The target is flavodoxin: MKTLVTYMSQTGNTKKIAEAIYGELEGEKDIKPITEVKDLQGYDLAFIGFPIMQFDIPPVVKDFVSANTSGKKIAIFMTHAVPEGFEAIHSWTGSYEQAAAGADILGKFDCQGELAQPIIDMLLKADDPQMKAFGEMGPSTKGQPDESRVQKAKAFAKEVQAKV

The starting design is a 67-residue minibinder: MKTYRIRMSREERRFFLEQAQSGDPEARRLFGSAVQRALDEGSDEVVIPDIDERDARAMIMSLAIAQ

Backbone model:
Amino acid sequence: MKTLVTYMSQTGNTKKIAEAIYGELEGEKDIKPITEVKDLQGYDLAFIGFPIMQFDIPPVVKDFVSANTSGKKIAIFMTHAVPEGFEAIHSWTGSYEQAAAGADILGKFDCQGELAQPIIDMLLKADDPQMKAFGEMGPSTKGQPDESRVQKAKAFAKEVQAKV
Amino acid sequence: MKTYRIRMSREERRFFLEQAQSGDPEARRLFGSAVQRALDEGSDEVVIPDIDERDARAMIMSLAIAQ
């Protein structure tokens, strides 16, 4: 068995989880940014990670998934700046499943990441109450994904790998 | 028609420009262009054209969520 961990990460949260998954996996394994992966030839399992988006899949992820995951066993991991258990997150993942419609999706994982300080600063200055409230929540995300989230990602890696 | 205005420091404008370029869904294109114009002009006010307040809020919140 050979496993790939691949990811898109803008602010480091998704990369941190990718590294935790990679470190937990047994057997032959690779970890690469998604832009360095041409296809899934030679891999029996791929973990594909990216930050959650509300309206669409990040284009580089959508292109990769659409082109490469048909007939493959994959798992999806995602990071976001909202509190975990926020119900709307589940409605945001449907477009990812559609792009991967030909794949065998063995599991999905999400966790909170740290909200970047420039985003917090901008939200707190906005006249919009919803933006201000999100900015006020922002400091509570400092240090995320924390050790607890890292351990959950490692458990996810074991669970998914056991299904192959 | 409608425009949305939001204040950003130079550092915030640079950060958001990078975000708009690297994972850019089509909805973020207007935002990235507006941030670039504010940087070029040395303005701390980002002006997003042709967008109402609801749509601008949703776009900015989507960027904030995607961490």
């Amino acid at each position: 068995m050979k496993t790939l961990v691949t990811y898109m990460s803008q602010t480091g949260n998704t990369k941190k989880i990718a590294e935790a998954i990679y470190g937990e996996l047994e057997g032959e394994k690779d970890i690469k940014p998604i832009t360095e992966v041409k296809d899934l030839q030679g891999y029996d399992l791929a973990f594909i990670g990216f930050p959650i988006m509300q309206f669409d899949i990040p284009p580089v992820v959508k292109d990769f998934v659409s082109a490469n995951t048909s007939g493959k066993k994959i798992a999806i991991f995602m990071t976001h700046a909202v509190p975990e258990g926020f119900e709307a997150i589940h409605s945001w993942t449907g477009s990812y499943e559609q792009a991967a419609a030909g794949a065998d999706i063995l599991g999905k994982f999400d966790c909170q990441g740290e909200l970047a300080q420039p985003i917090i600063d901008m939200l707190l200055k906005a006249d919009d109450p919803q933006m201000k409230a999100f900015g006020e929540m922002g400091p509570s995300t400092k240090g995320q994904p924390d050790e607890s989230r890292v351990q959950k990602a490692k458990a996810f890696a074991k669970e998914v790998q056991a299904k192959v | 028609m409608k425009t949305y205005r939001i204040r950003m420091s130079r550092e915030e404008r640079r950060f958001f420009l990078e975000q708009a370029q690297s994972g850019d869904p089509e909805a973020r294109r207007l935002f990235g262009s507006a941030v670039q114009r504010a940087l070029d002009e040395g303005s701390d006010e980002v002006v997003i054209p042709d967008i109402d307040e609801r749509d601008a809020r949703a776009m900015i919140m989507s960027l904030a969520i995607a961490q």

The binder lays its first and third helices against a nonpolar patch formed by the target's Pro118, Ile119, Met122, Met131 and Phe134. The target's charged Asp121, Lys125 and Asp128 line the rim, and the binder's tail reaches toward the target's Thr11, Asn13 and Thr79. Every structure and outcome here is a computed prediction, with nothing measured in the lab.

Q: The binder's Phe15, in the first helix, rests against the target's Thr11, Ala116, Pro118 and Ile119. With F15A, would binding get stronger?

A: Yes, it is predicted to get stronger, and F15A becomes the running best. Ala15 still touches the target's Pro118 and Ile119, while the pose shifts and the binder's Gln19 and Ser22 gain contacts. Removing the ring probably lets the helix settle differently.

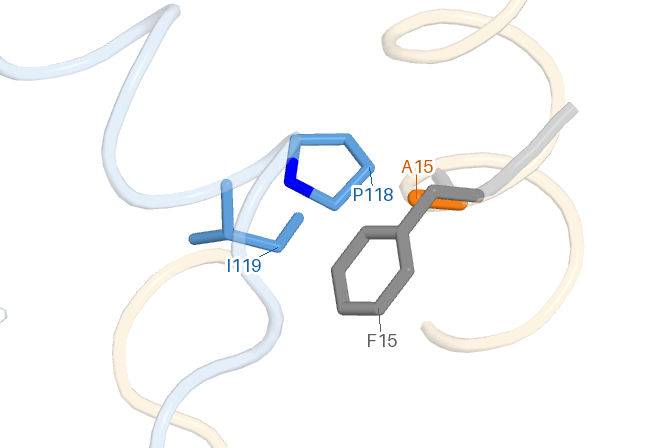
F15A beside the target's Pro118 and Ile119, with the old binder laid onto the new pose, the old side chain gray, the new one orange and target residues blue. Throughout, dashed lines are the polar contacts of just the one model drawn; the description keeps to bonds found in a majority of the models.

Q: On the same helix, Glu12 touches the target's Pro118 and Met122 and forms a salt bridge with Lys125, though it sits near the like-charged Asp121. Would the binder do better or worse after E12W?

A: Far worse, by prediction, with no reliable pose. Tryptophan cannot make the salt bridge and may be too bulky here.

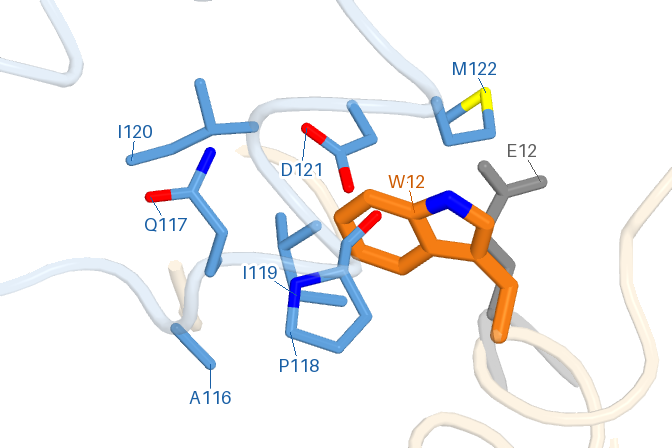
E12W laid onto the earlier design's pose, near the target's Pro118, Asp121 and Met122.

Q: The binder's loop residue Ser9 grazes the target's Lys125. Its terminal Gln67 hydrogen-bonds with the target's Ser9 to Thr14 stretch, Thr79 and Gly113. Is the S9D, Q67Y variant a poorer binder than the running best?

A: Yes, it is predicted to be much poorer, and its placement is uncertain. Tyrosine could crowd the tail's niche, but this step cannot separate the two changes.

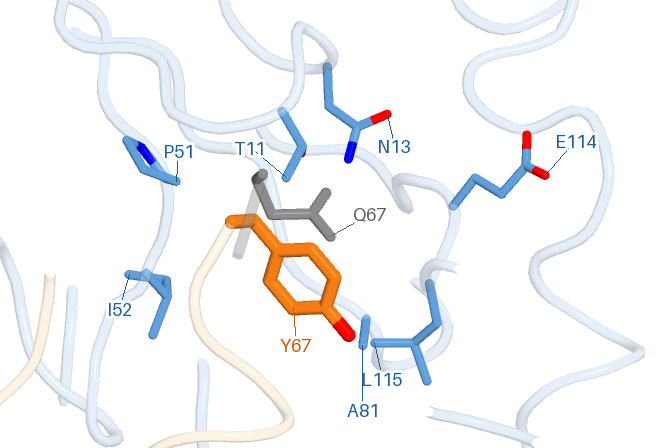
Q67Y among the target's Thr11, Asn13, Pro51 and Ala81.

Q: In the binder's third helix, Met61 lies against the target's Leu123, Gln130, Met131 and Phe134. If I introduce M61L, does binding go down?

A: No, predicted binding goes up, and M61L is carried forward. Leu61 keeps these partners except Leu123, and the binder's Arg57 gains a salt bridge with the target's Asp127. Leucine is nonpolar like methionine but less flexible, which may suit this patch.

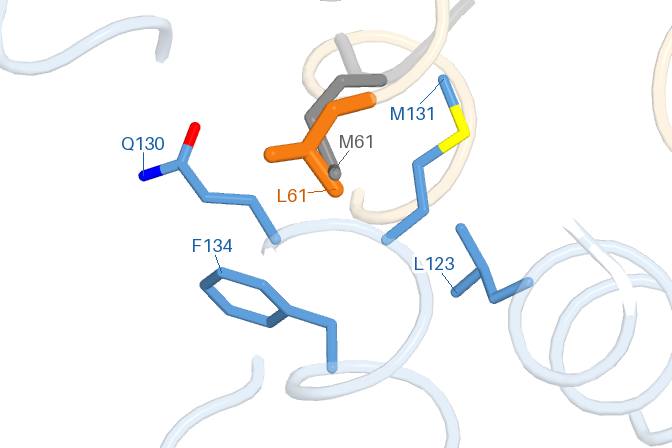
M61L with the target's Leu123, Gln130, Met131 and Phe134.

Q: In the binder's first helix, Phe16 covers the target's Ile119 and Met122, and Ser22 touches the target's Gln10. Do F16Y and S22G together tend to improve or spoil binding?

A: They are predicted to spoil it badly, leaving no trustworthy pose. Tyrosine brings a hydroxyl to a greasy surface and glycine can loosen a helix, so either could be responsible.

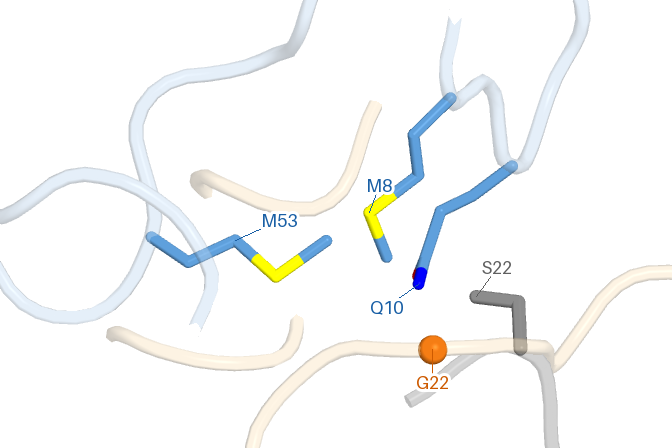
S22G near the target's Met8, Gln10 and Met53.

Q: Ile65, in the binder's third helix, contacts the target's Leu115 and Phe134. Would I65L strengthen binding?

A: No, computed binding stays about the same, so Ile65 remains. Leucine meets the same partners, suggesting that either branched, nonpolar shape fits.

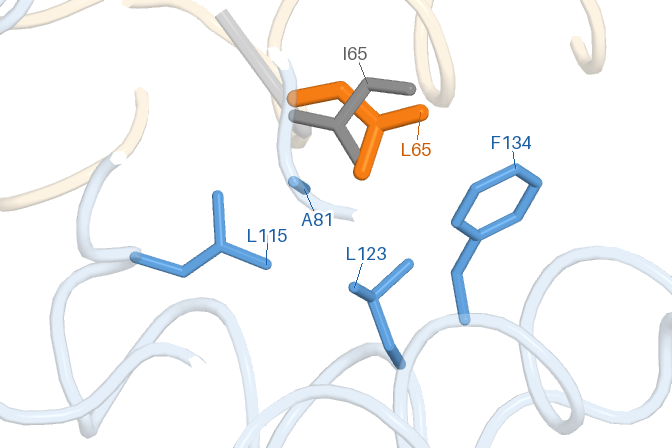
I65L beside the target's Leu115 and Phe134.

Q: Also in the third helix, Arg57 forms salt bridges with the target's Asp127 and Asp128 and leans on Met131, while Ala64 touches the target's Leu123. Is binding better or worse after R57H and A64M?

A: Much worse in the prediction, which finds no dependable pose. Histidine is shorter and mostly uncharged, so it probably forfeits the salt bridges, though the larger methionine could also interfere.

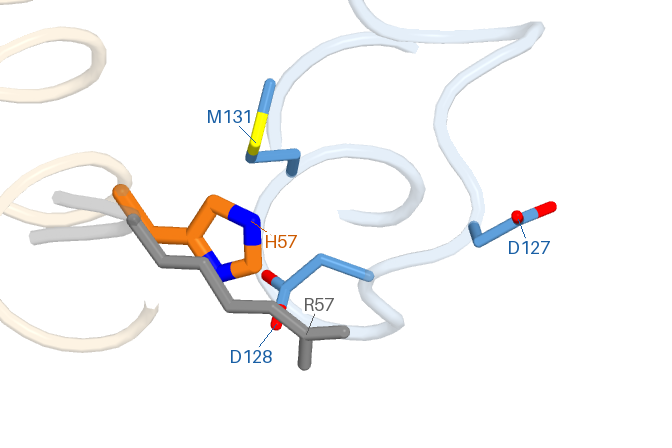
R57H near the target's Asp127, Asp128 and Met131.

Q: The binder's Asp24 sits in a loop without lasting target contact. Is the D24N variant a poorer binder?

A: No, it is predicted to be equivalent and is not kept. Asn24 finds no consistent partner either, so the charge seems unimportant in this pose.

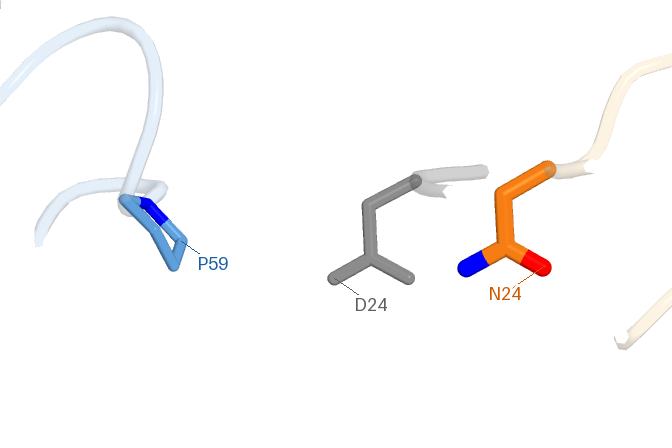
D24N with the target's Pro59.

Q: The binder's Phe16 still lies over the target's Ile119 and Met122. If I introduce F16V, does binding go down?

A: Yes, predicted binding drops. Val16 touches the target's Met122 but loses Ile119. Valine is probably too short to span the patch, and it also favors helices less.

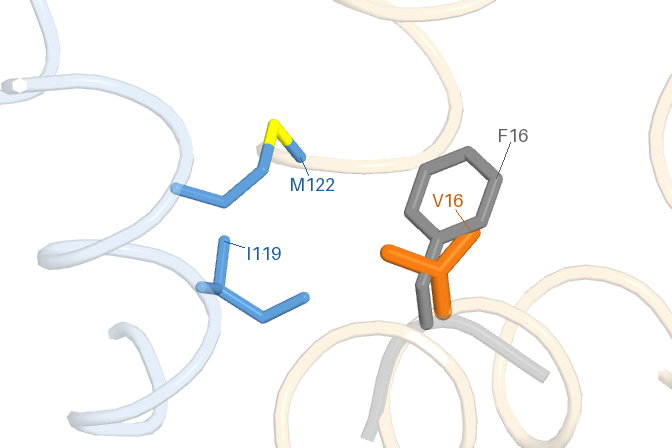
F16V facing the target's Ile119 and Met122.

Q: The binder's Arg57 pairs with the target's Asp127 and Asp128 and touches Met131. Does R57K improve or spoil binding?

A: It seems to do neither in the prediction, so arginine stays. Lys57 keeps the Asp128 salt bridge and the Met131 contact. A long, positive side chain appears sufficient, even without the link to Asp127.

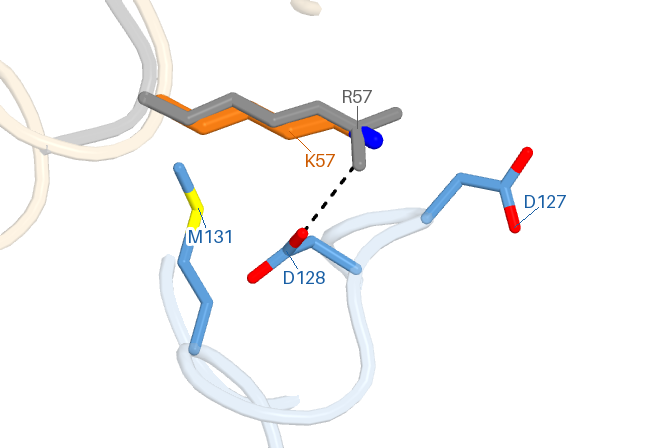
R57K with the target's Asp127, Asp128 and Met131.

Q: The binder's Leu61 nestles against the target's Gln130, Met131 and Phe134. Would L61Y make binding stronger?

A: No, it is predicted to weaken sharply. Tyr61 touches the target's Phe55 and Gln130 but loses Met131 and Phe134. The long ring, with its polar tip, probably cannot fit where leucine and methionine do.

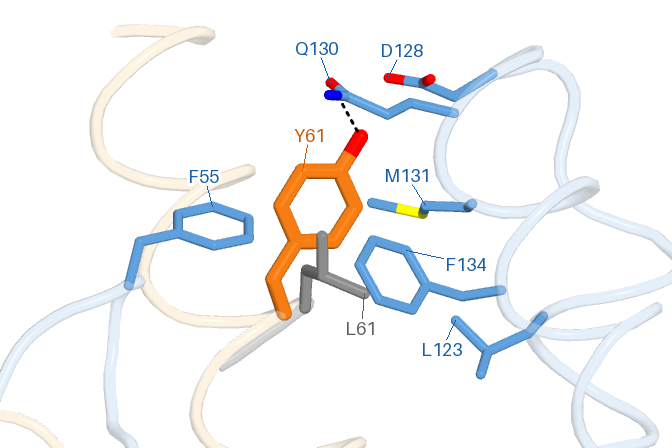
L61Y among the target's Phe55, Gln130, Met131 and Phe134.

Q: The binder's Ala15 sits against the target's Pro118 and Ile119. Would A15N bind better or worse?

A: Far worse, by prediction, with no settled pose. Asparagine likely puts a polar amide against a surface that offers it few hydrogen bonds. Since alanine also beats phenylalanine, this spot seems to prefer something both small and nonpolar.

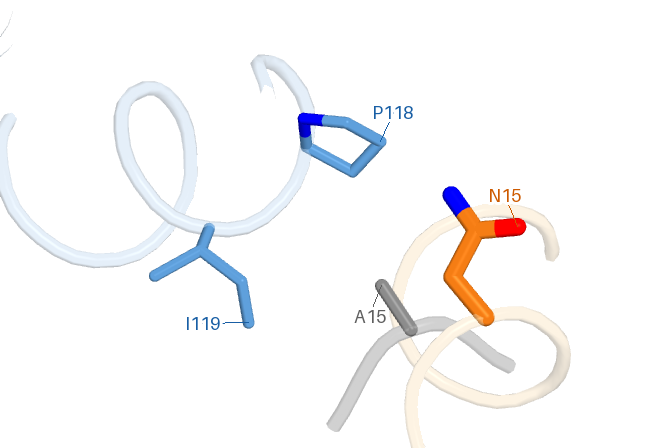
A15N laid onto the earlier design's pose, beside the target's Pro118 and Ile119.

Q: The binder's Gln67 bonds through its backbone to the target's Ser9 to Thr14 stretch, and through its side chain to Asn13 and Gly113. Is the Q67A variant a poorer binder?

A: No, it is predicted to be better and becomes the running best. Ala67 makes backbone hydrogen bonds to the target's Asn13 and Thr79 and touches His80, Ala81 and Gly113. Elsewhere, the binder's Glu18 and Ser22 gain hydrogen bonds to the target's Gln10. The tail apparently anchors well through its backbone, and a small side chain may seat more easily.

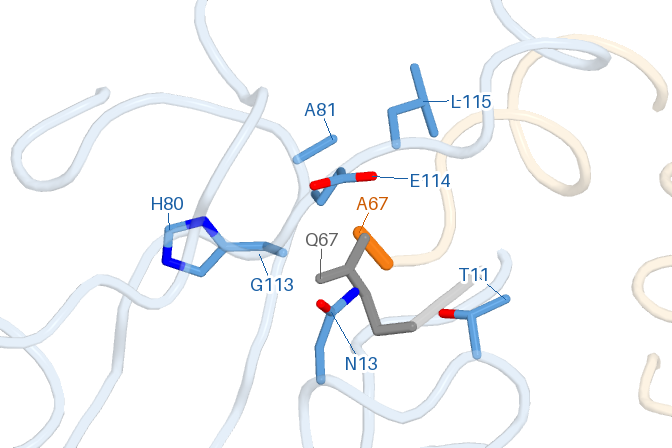
Q67A among the target's Asn13, His80, Ala81 and Gly113.

Q: Glu11, in the binder's first helix, touches the target's Pro118. If I introduce E11D, does binding go down?

A: No, predicted binding holds steady, and Glu11 stays. The shorter aspartate keeps both the charge and the contact, so length seems to matter little.

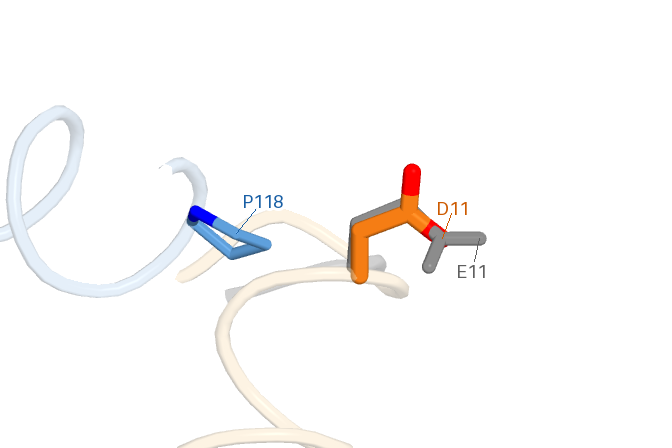
E11D beside the target's Pro118.

Q: Ser62, in the binder's third helix, touches the target's Gln54 and Phe55 and shares a backbone hydrogen bond with Gln54. Does S62G improve or spoil binding?

A: It is predicted to do neither and is not adopted. Gly62 loses the packing but keeps the backbone bond, which suggests the serine side chain adds little.

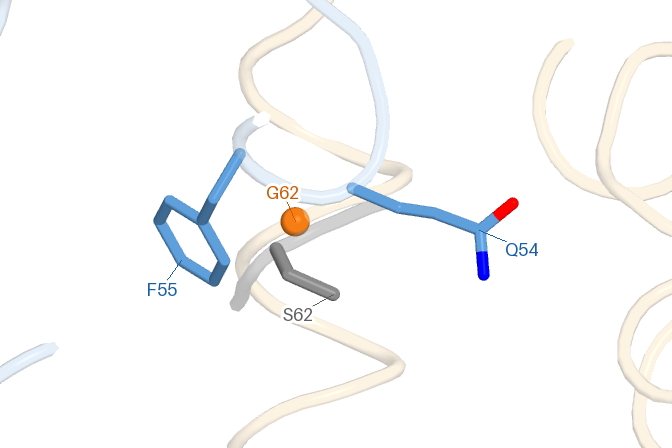
S62G with the target's Gln54 and Phe55.

Q: The binder's Ser22 now hydrogen-bonds to the target's Gln10 and touches Met53. Would S22D make binding stronger?

A: No, predicted binding weakens greatly. Asp22 trades both partners for the target's Met8, and the binder's Asp24 loses a hydrogen bond it has by now formed with the target's Gln54. A charge is probably costly so close to these methionines.

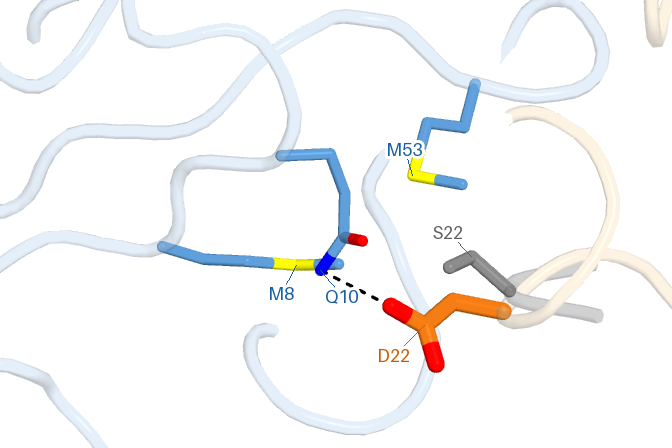
S22D among the target's Met8, Gln10 and Met53.

Q: The binder's Phe16 contacts the target's Ile119 and Met122, and its third-helix Leu63 touches the target's Gln54. Is binding better or worse after F16V and L63V?

A: Worse, according to the prediction. Val63 still reaches the target's Gln54, but Val16 only brushes its old partners. F16V alone also lost ground on an earlier design, making it the likelier cause.

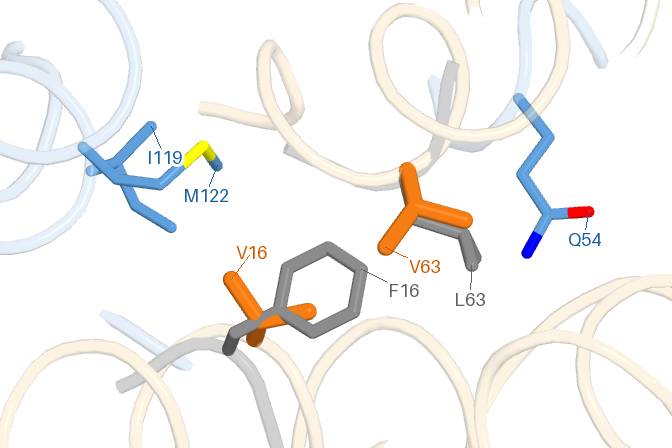
F16V and L63V with the target's Gln54, Ile119 and Met122.

Q: Arg7, on the binder's first strand, skims the target's Lys125, while Ser22 bonds to the target's Gln10 and touches Met53. Is the R7L, S22A variant a poorer binder?

A: No, it is predicted to be better, and both changes are kept. Leu7 lightly contacts the target's Met122 and Lys125, and Ala22 keeps Met53 while giving up the hydrogen bond. Leucine removes a positive charge near a lysine, and alanine suits both a helix and a methionine neighbor. Either could explain the gain.

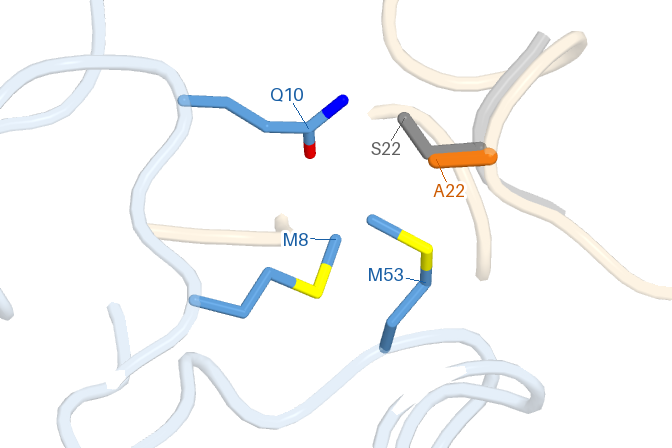
S22A near the target's Met8, Gln10 and Met53.

Q: The binder's Arg57 forms a salt bridge with the target's Asp128 and rests on Met131. If I introduce R57Q, does binding go down?

A: Yes, predicted binding drops steeply, and no convincing pose emerges. Neutral glutamine cannot form the salt bridge. Given that lysine is tolerated, positive charge is probably what matters here.

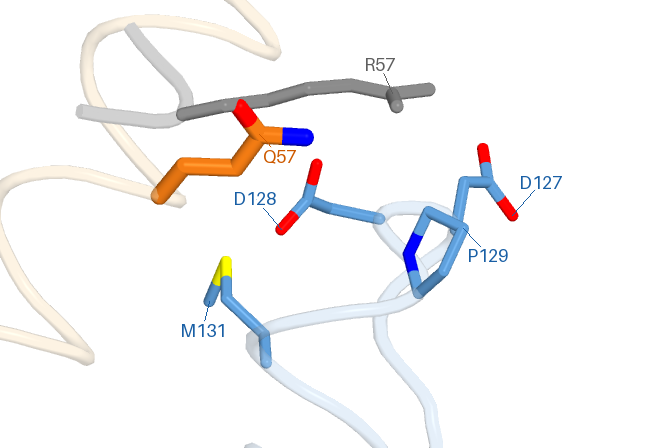
R57Q near the target's Asp127, Asp128 and Met131.

The best design overall carries R7L, F15A, S22A, M61L and Q67A. It is predicted to bind far better than the start, with a confidently modelled interface: MKTYRILMSREERRAFLEQAQAGDPEARRLFGSAVQRALDEGSDEVVIPDIDERDARAMILSLAIAA

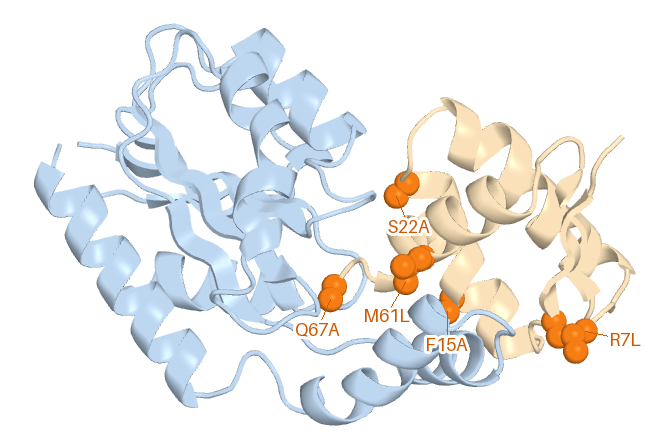
The whole final complex, with the target pale blue, the binder pale orange and side chains that differ from the start as orange spheres.

The predictions favor a binder that covers this target's nonpolar patch with carefully sized side chains. That means alanine at binder position 15 against the target's Pro118 and Ile119, phenylalanine at 16 over Met122, leucine at 61 against Met131 and Phe134, and isoleucine or leucine at 65 beside Phe134. At the rim, they favor arginine or lysine at 57 for the target's Asp128, and keeping glutamate at 12 near Lys125.

They also favor alanine at binder position 67, where the backbone supplies the hydrogen bonds. Alanine at 22, facing the target's Met53, and leucine at 7 are supported only as a pair, while positions 11, 24 and 62 tolerate the modest changes tried. The predictions argue against bulky rings at 12, 15 and 61, a polar amide at 15, shrinking 16 to valine, a negative charge at 22 and losing the positive charge at 57.